# Designing a minibinder for Methylobacterium cytochrome C

Target sequence: MVDRRSWLRGGALSIAALWASLTALPATAQGINLPDGAEAAARLPPSDVMAKAPPLLGAGRGDEATFWFYAGQLRYRSYLAAHRDLDRTGHPALFAALIETIGRPVNEYAFGDVTTPARTISMVLEWDRLYPDPSLAGPEHEKTRDGLEGLRKQIMAQADSIRRERQQRGLPNR

Starting binder: MEFYKKLTKEEKEEFKEILEELKETGMLIIDIDYDSEEELEKIAEGENFYFTPEEMENLFYEMLKRKKK

Predicted complex (target, then binder):
Amino acid sequence: MVDRRSWLRGGALSIAALWASLTALPATAQGINLPDGAEAAARLPPSDVMAKAPPLLGAGRGDEATFWFYAGQLRYRSYLAAHRDLDRTGHPALFAALIETIGRPVNEYAFGDVTTPARTISMVLEWDRLYPDPSLAGPEHEKTRDGLEGLRKQIMAQADSIRRERQQRGLPNR
Amino acid sequence: MEFYKKLTKEEKEEFKEILEELKETGMLIIDIDYDSEEELEKIAEGENFYFTPEEMENLFYEMLKRKKK
């Protein structure tokens, strides 16, 4: 006859229990919204995160490839924004090369359904919130996050135009 | 700020092609008036909502490098 109302009466002390009733937190409780290894990848160099995308794309796992491309891109942009005096032949050039070489095939896949990149960007922003990199924390990172959210909004705002342009170019619309 | 202004006439034409590639692959989601020098300059200098001027310059040269091989 243990009275379970006792922890309910300790409402302030039950904050974790009340938040634990939200055990369906998208990233930790369910895991279904983030790819496998999402927590561990948050500790990797951004270029390694972006480099996860090509083999997944080649294996027909384009949505996961899209996630890793944008996840690594977010972290790399934030790093570069905070380190503006780097030799341009180093990290700045590598990032640009990865954007062009990985981003071209990933986005060609991803924009075949415009809700995919939009949803994926939302997942990346949530991943970043759940597993932040403390070394990137600051105004440059918040600005970088805002830029990616802006891209998501533009994708949704231009969804019909994107589909029309792909049809005109003979690219599939799923 | 001076990246776009420093481009030759030929490089400005290459820049338009690069912007179109970025737009076609979803890397740049904006309406672009390719006949407007003012708009192209604004895009290059960060009025594209996503790429900084430094990122645009770096992308331009990396993509040019690929074209020239």

Every structure and outcome here comes from prediction rather than measurement.

## Around target Arg77 and Arg104

How do Tyr50Leu and Arg66Glu affect predicted affinity: enhancing, neutral or detrimental? Neutral, so the starting binder remains the template. Loop residue 50 loses its packing and side-chain hydrogen bonds with target Gln73 and Arg77, keeping only a backbone bond to Arg77. Third-helix residue 66 trades a salt bridge with target Glu100 for contact with Arg4. The binder sits differently, so these contacts may still matter in the original pose.

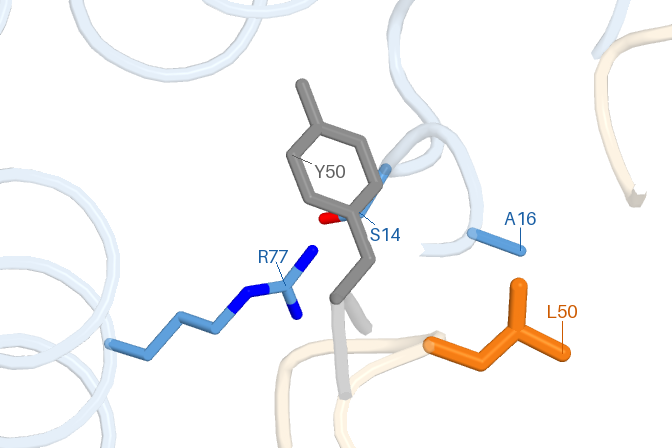
Tyr50Leu near target Ser14, Ala16 and Arg77, with the old binder overlaid on the new pose (old side chain gray, new orange, target blue). Dashes in these pictures mark polar contacts in a single prediction; a bond that most other predictions lack is treated as absent in the text.

Is modelled binding impaired by Phe51Glu and Met63Lys? Yes, impaired. In the template, loop residue Phe51 rests against target Arg77 and third-helix Met63 against Glu100. Opposite charges might seem suitable partners, but no reliable pose emerges, perhaps because nonpolar packing is lost.

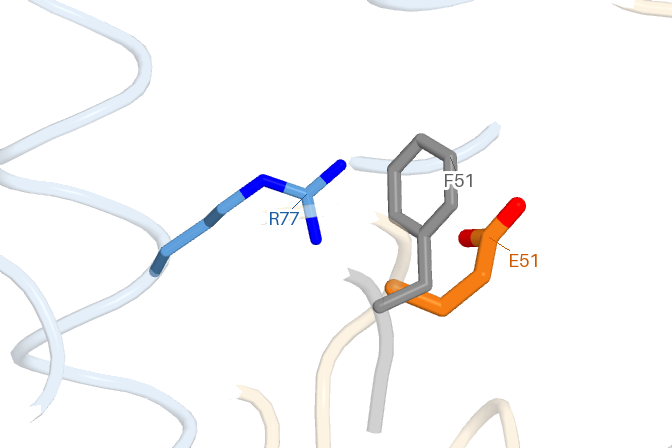
Phe51Glu beside target Arg77.

Any predicted binding penalty from Thr25Ser? None, and no bonus either, so the template stays. In the first helix, serine keeps threonine's packing on target Arg104 and backbone hydrogen bond to Asn107. The methyl group appears dispensable.

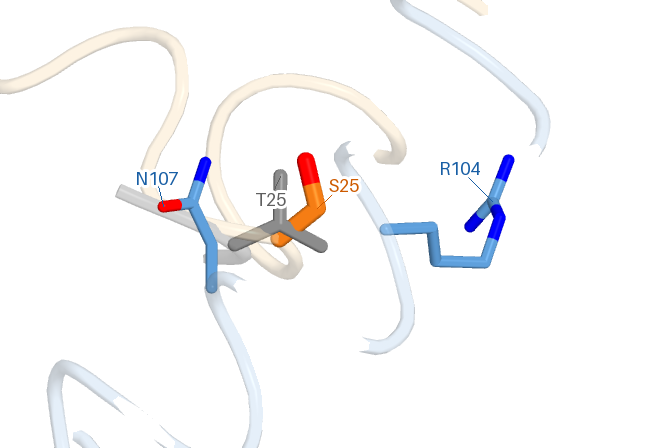
Thr25Ser with target Arg104 and Asn107.

How would you classify the computed effect of Tyr50Asp and Met63Phe? Detrimental, with no dependable pose. Aspartate lacks the ring that spans target Gln73, Arg77 and Leu151, while phenylalanine is stiffer than the methionine touching Glu100. Either could be responsible.

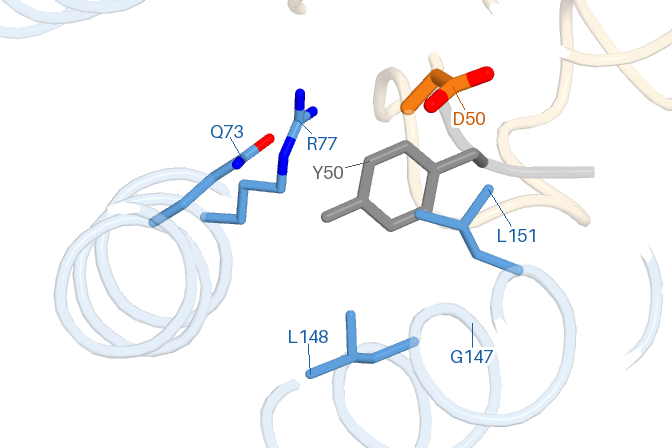
Tyr50Asp among target Gln73, Arg77, Gly147, Leu148 and Leu151.

Do Thr25Ser and Met27Phe impair predicted binding? Not at all; it is enhanced, and both enter the template. Loop residue Met27 touches only target Ile99, whereas phenylalanine also reaches Phe69, Gly103, Arg104 and Asn107. Since Thr25Ser alone is neutral, the ring probably supplies the gain, filling space beside the target's glycine.

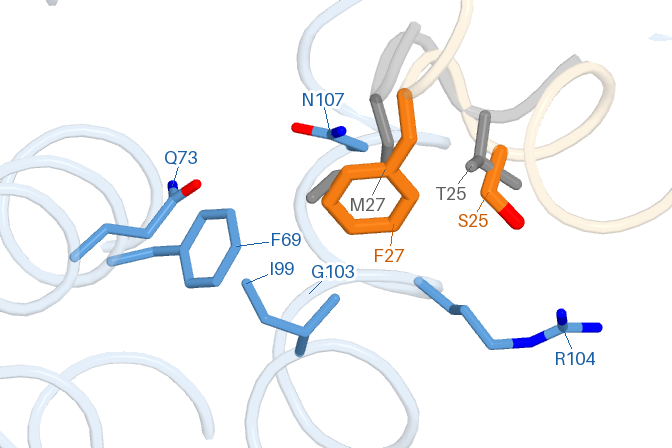
Met27Phe and Thr25Ser with target Phe69, Ile99, Gly103, Arg104 and Asn107.

## Around target Arg169 and Arg88

Is there a modelled penalty for Glu20Pro and Phe51Met? Yes, a penalty, and the pose becomes uncertain. Proline removes a salt bridge to target Arg169 and may distort the first helix. Methionine replaces a ring that now lies against target Ile99. This trial cannot separate the effects.

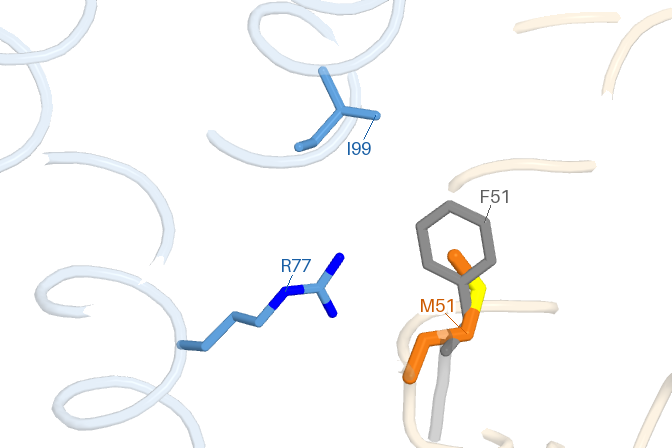
Phe51Met near target Arg77 and Ile99.

Are Glu24Asp and Met63Arg predicted to be enhancing, neutral or detrimental? Detrimental. First-helix Glu24 packs against target Arg169, which the shorter aspartate only grazes. Arg63 loses methionine's contact with target Glu100 and finds no stable partner. Both swaps give up packing, a plausible cause.

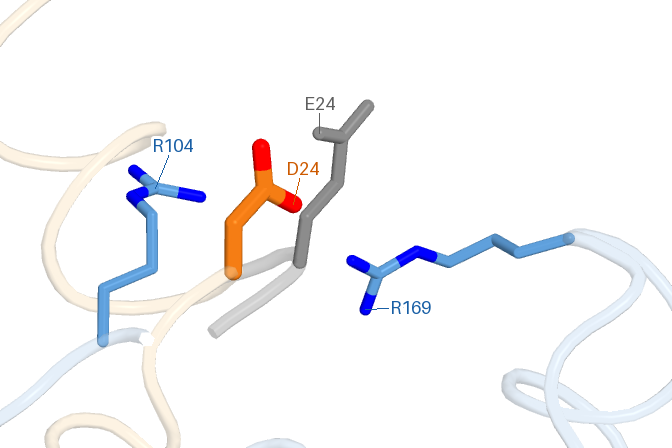
Glu24Asp near target Arg104 and Arg169.

Does computed binding suffer from Glu24Lys and Tyr61Arg? No, it improves, and both join the template. Lysine's long chain keeps the packing on target Arg169. In the third helix, Tyr61 scarcely reaches target Arg88, and arginine brings a like charge near it. The contacts do not explain this gain.

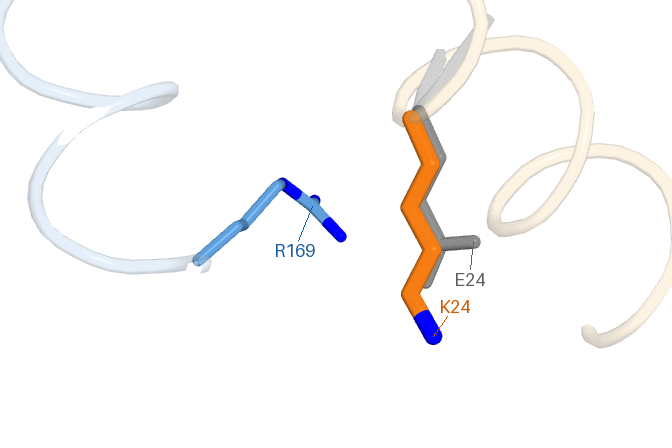
Glu24Lys beside target Arg169.

Any expected binding cost from Lys24Glu and Phe27Ala? Yes, a large one, with no trustworthy pose. Glu24 restores a residue that earlier templates tolerate beside target Arg169. Alanine removes the ring nestled among target Phe69, Ile99 and Gly103, making it the likelier cause, though neither swap is isolated.

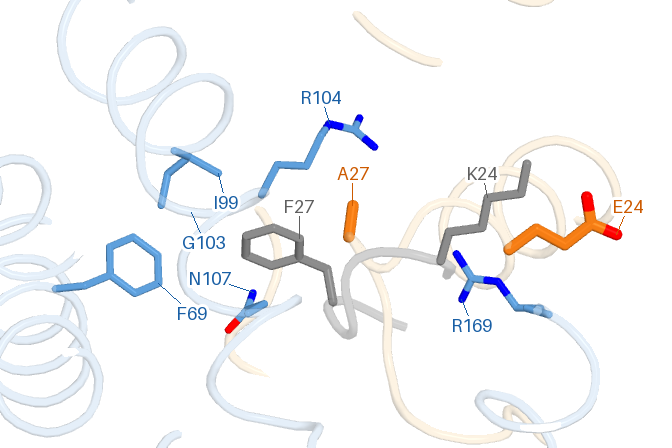
Phe27Ala and Lys24Glu with target Phe69, Ile99, Gly103, Arg104, Asn107 and Arg169.

How does Asn58Glu rate for predicted affinity? Strongly detrimental. Third-helix Asn58 hydrogen-bonds to target Arg88, and although glutamate could pair with that arginine, no convincing pose forms. Extra length or charge may fit poorly near the binder's own Glu55, Glu57 and Glu62.

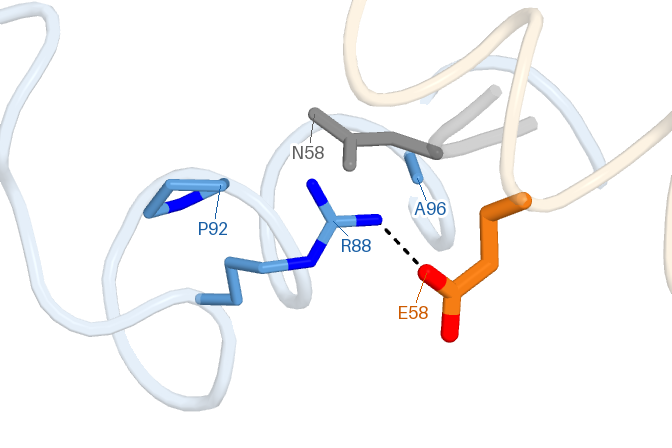
Asn58Glu near target Arg88, Pro92 and Ala96.

Is predicted binding impaired by Glu20Gln and Glu55Asp? Yes, severely. Gln20 loses the salt bridge to target Arg169. In the third helix, Asp55 retains a salt bridge to target Arg77 but loses glutamate's packing on Arg77 and Phe95, suggesting that reach matters alongside charge. Binder Lys23 also loses its bridge to target Glu165.

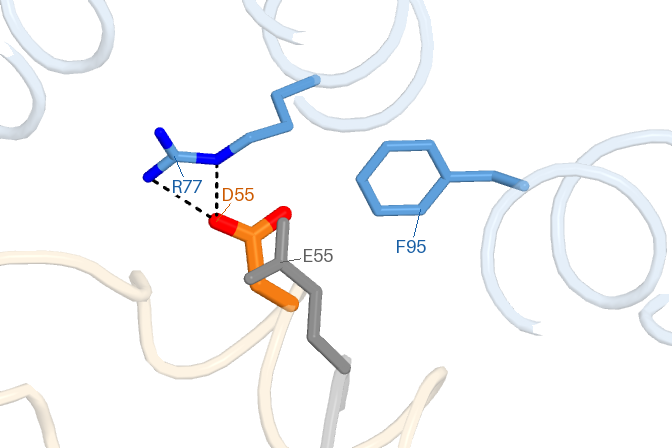
Glu55Asp with target Arg77 and Phe95.

Any modelled penalty from Glu20Asn and Phe27Tyr? Yes, a heavy one, and the pose is unresolved. Asparagine cannot keep the salt bridge to target Arg169. Tyrosine adds a hydroxyl that may be hard to bury near target Phe69 and Ile99. Blame could fall on either.

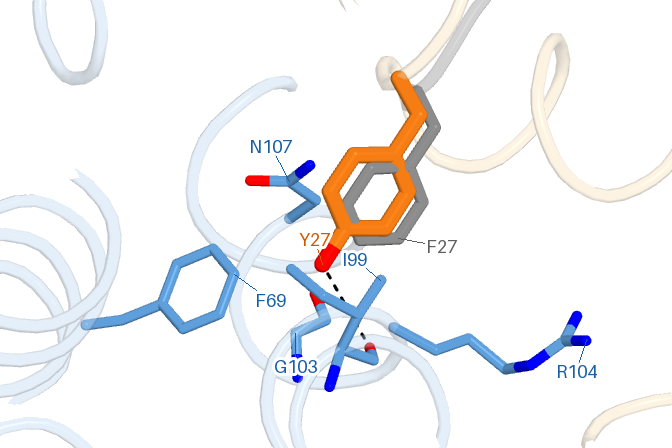
Phe27Tyr among target Phe69, Ile99, Gly103, Arg104 and Asn107.

Which way do Glu20Trp and Phe49Gly move computed affinity? Upward, and the template takes both. Residue 20 exchanges its salt bridge with target Arg169 for packing and a backbone hydrogen bond; broad aromatic rings often suit arginine. Gly49 surrenders most of phenylalanine's contact with target Gln154 but may relax the loop. Neither swap can claim sole credit.

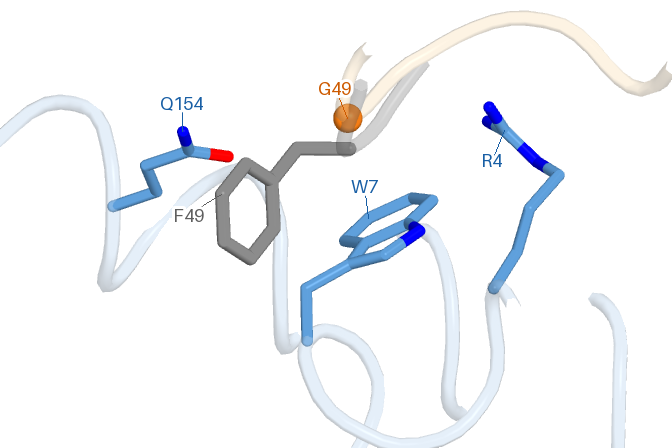
Phe49Gly near target Arg4, Trp7 and Gln154.

Do Trp20Lys and Asn58Glu weaken predicted binding? Yes, greatly. Lysine loses tryptophan's hold on target Arg169, hardly reaching it. Glu58 keeps asparagine's packing on target Arg88 and adds a salt bridge there and contact with Pro92. Even so, both trials containing Glu58 fare badly, so a new salt bridge guarantees little.

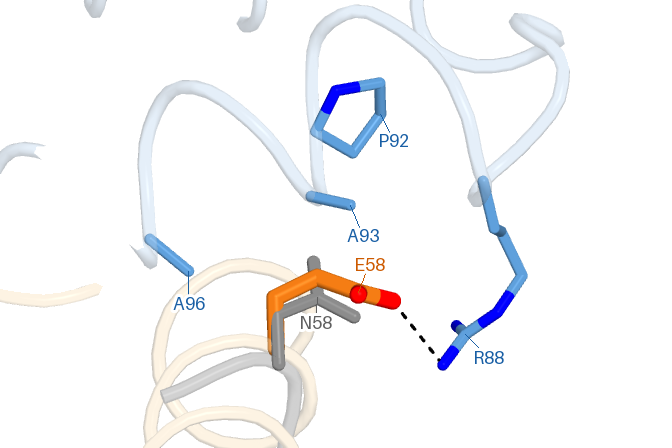
Asn58Glu with target Arg88, Pro92, Ala93 and Ala96.

## The binder's third helix and target Glu100

Is a binding penalty expected from Arg61Asn? None, and no bonus either, so Arg61 stays. Asparagine removes the like charge near target Arg88 and makes no lasting target contact, while binder Arg66 loses its bridge to target Glu100. The earlier gain probably does not depend on arginine at 61.

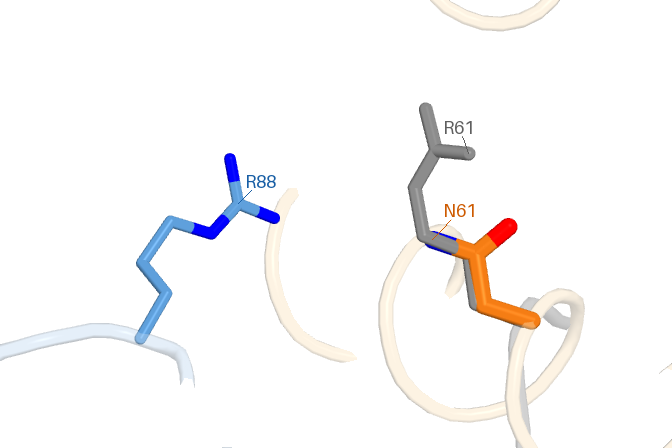
Arg61Asn near target Arg88.

Is the modelled effect of Glu62Val enhancing, neutral or detrimental? Enhancing, and it enters the template. Valine keeps glutamate's packing on target Ala96 and Ala97 and adds Glu100. A small nonpolar side chain likely suits the alanines better, and it removes a negative charge near the target's glutamate.

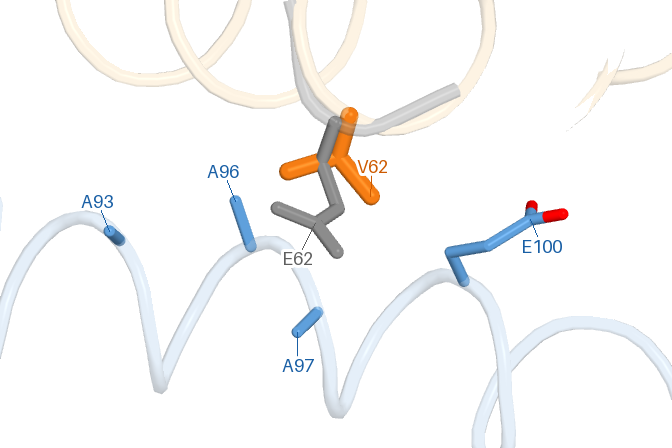
Glu62Val against target Ala93, Ala96, Ala97 and Glu100.

Is computed binding impaired by Ser25Glu and Arg66Asn? Yes, sharply. Glu25 keeps serine's contacts with target Arg104 and Asn107, while Asn66 exchanges packing and a salt bridge with target Glu100 for a hydrogen bond. Binder Phe27 and Phe51 lose contact with target Arg104 and Ile99, respectively, suggesting a wider disturbance from either swap.

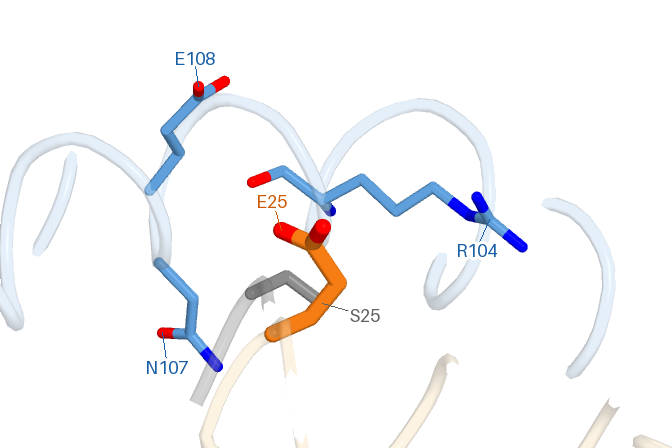
Ser25Glu near target Arg104, Asn107 and Glu108.

## The whole interface

The best design carries Glu20Trp, Glu24Lys, Thr25Ser, Met27Phe, Phe49Gly, Tyr61Arg and Glu62Val. Its predicted binding is far better than the starting binder's, and its modelled interface is confident.

Final binder: MEFYKKLTKEEKEEFKEILWELKKSGFLIIDIDYDSEEELEKIAEGENGYFTPEEMENLFRVMLKRKKK

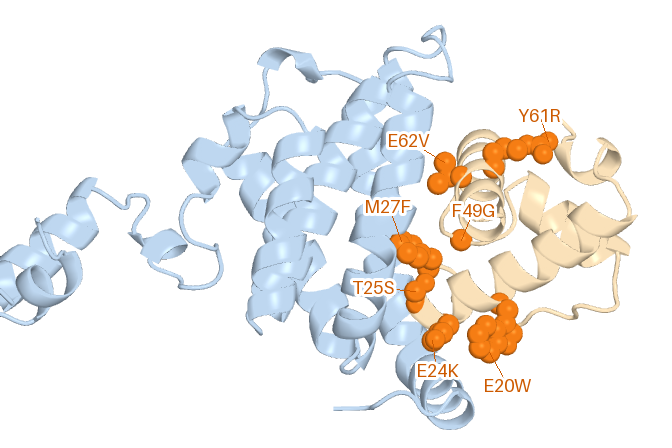
The final complex, with the target pale blue, the binder pale orange and changed side chains as orange spheres.

The predictions favor nonpolar packing along the target's Ala96 to Gly103 stretch. The clearest evidence supports phenylalanine at binder position 27 and valine at 62, with Phe51, Leu59 and Met63 alongside. Binder Ile29, never varied, covers another patch around target Phe111, Ile155 and Ile162.

At target Arg169, the favored designs offer tryptophan at 20 and long-chained lysine at 24, though each arrives with another swap. They keep a small residue at 25, Tyr50 against target Gln73 and Arg77, and Glu55 and Arg66 paired with target Arg77 and Glu100. The untested Glu21, Lys23 and Glu57 bridge to target Arg104, Glu165 and Arg88.

The clearest swap to avoid is Asn58Glu. Paired trials also caution against alanine or tyrosine at 27, aspartate at 24 or 55, and replacing Phe51 or Met63. Here, the predictions tend to favor close packing over added charge pairs.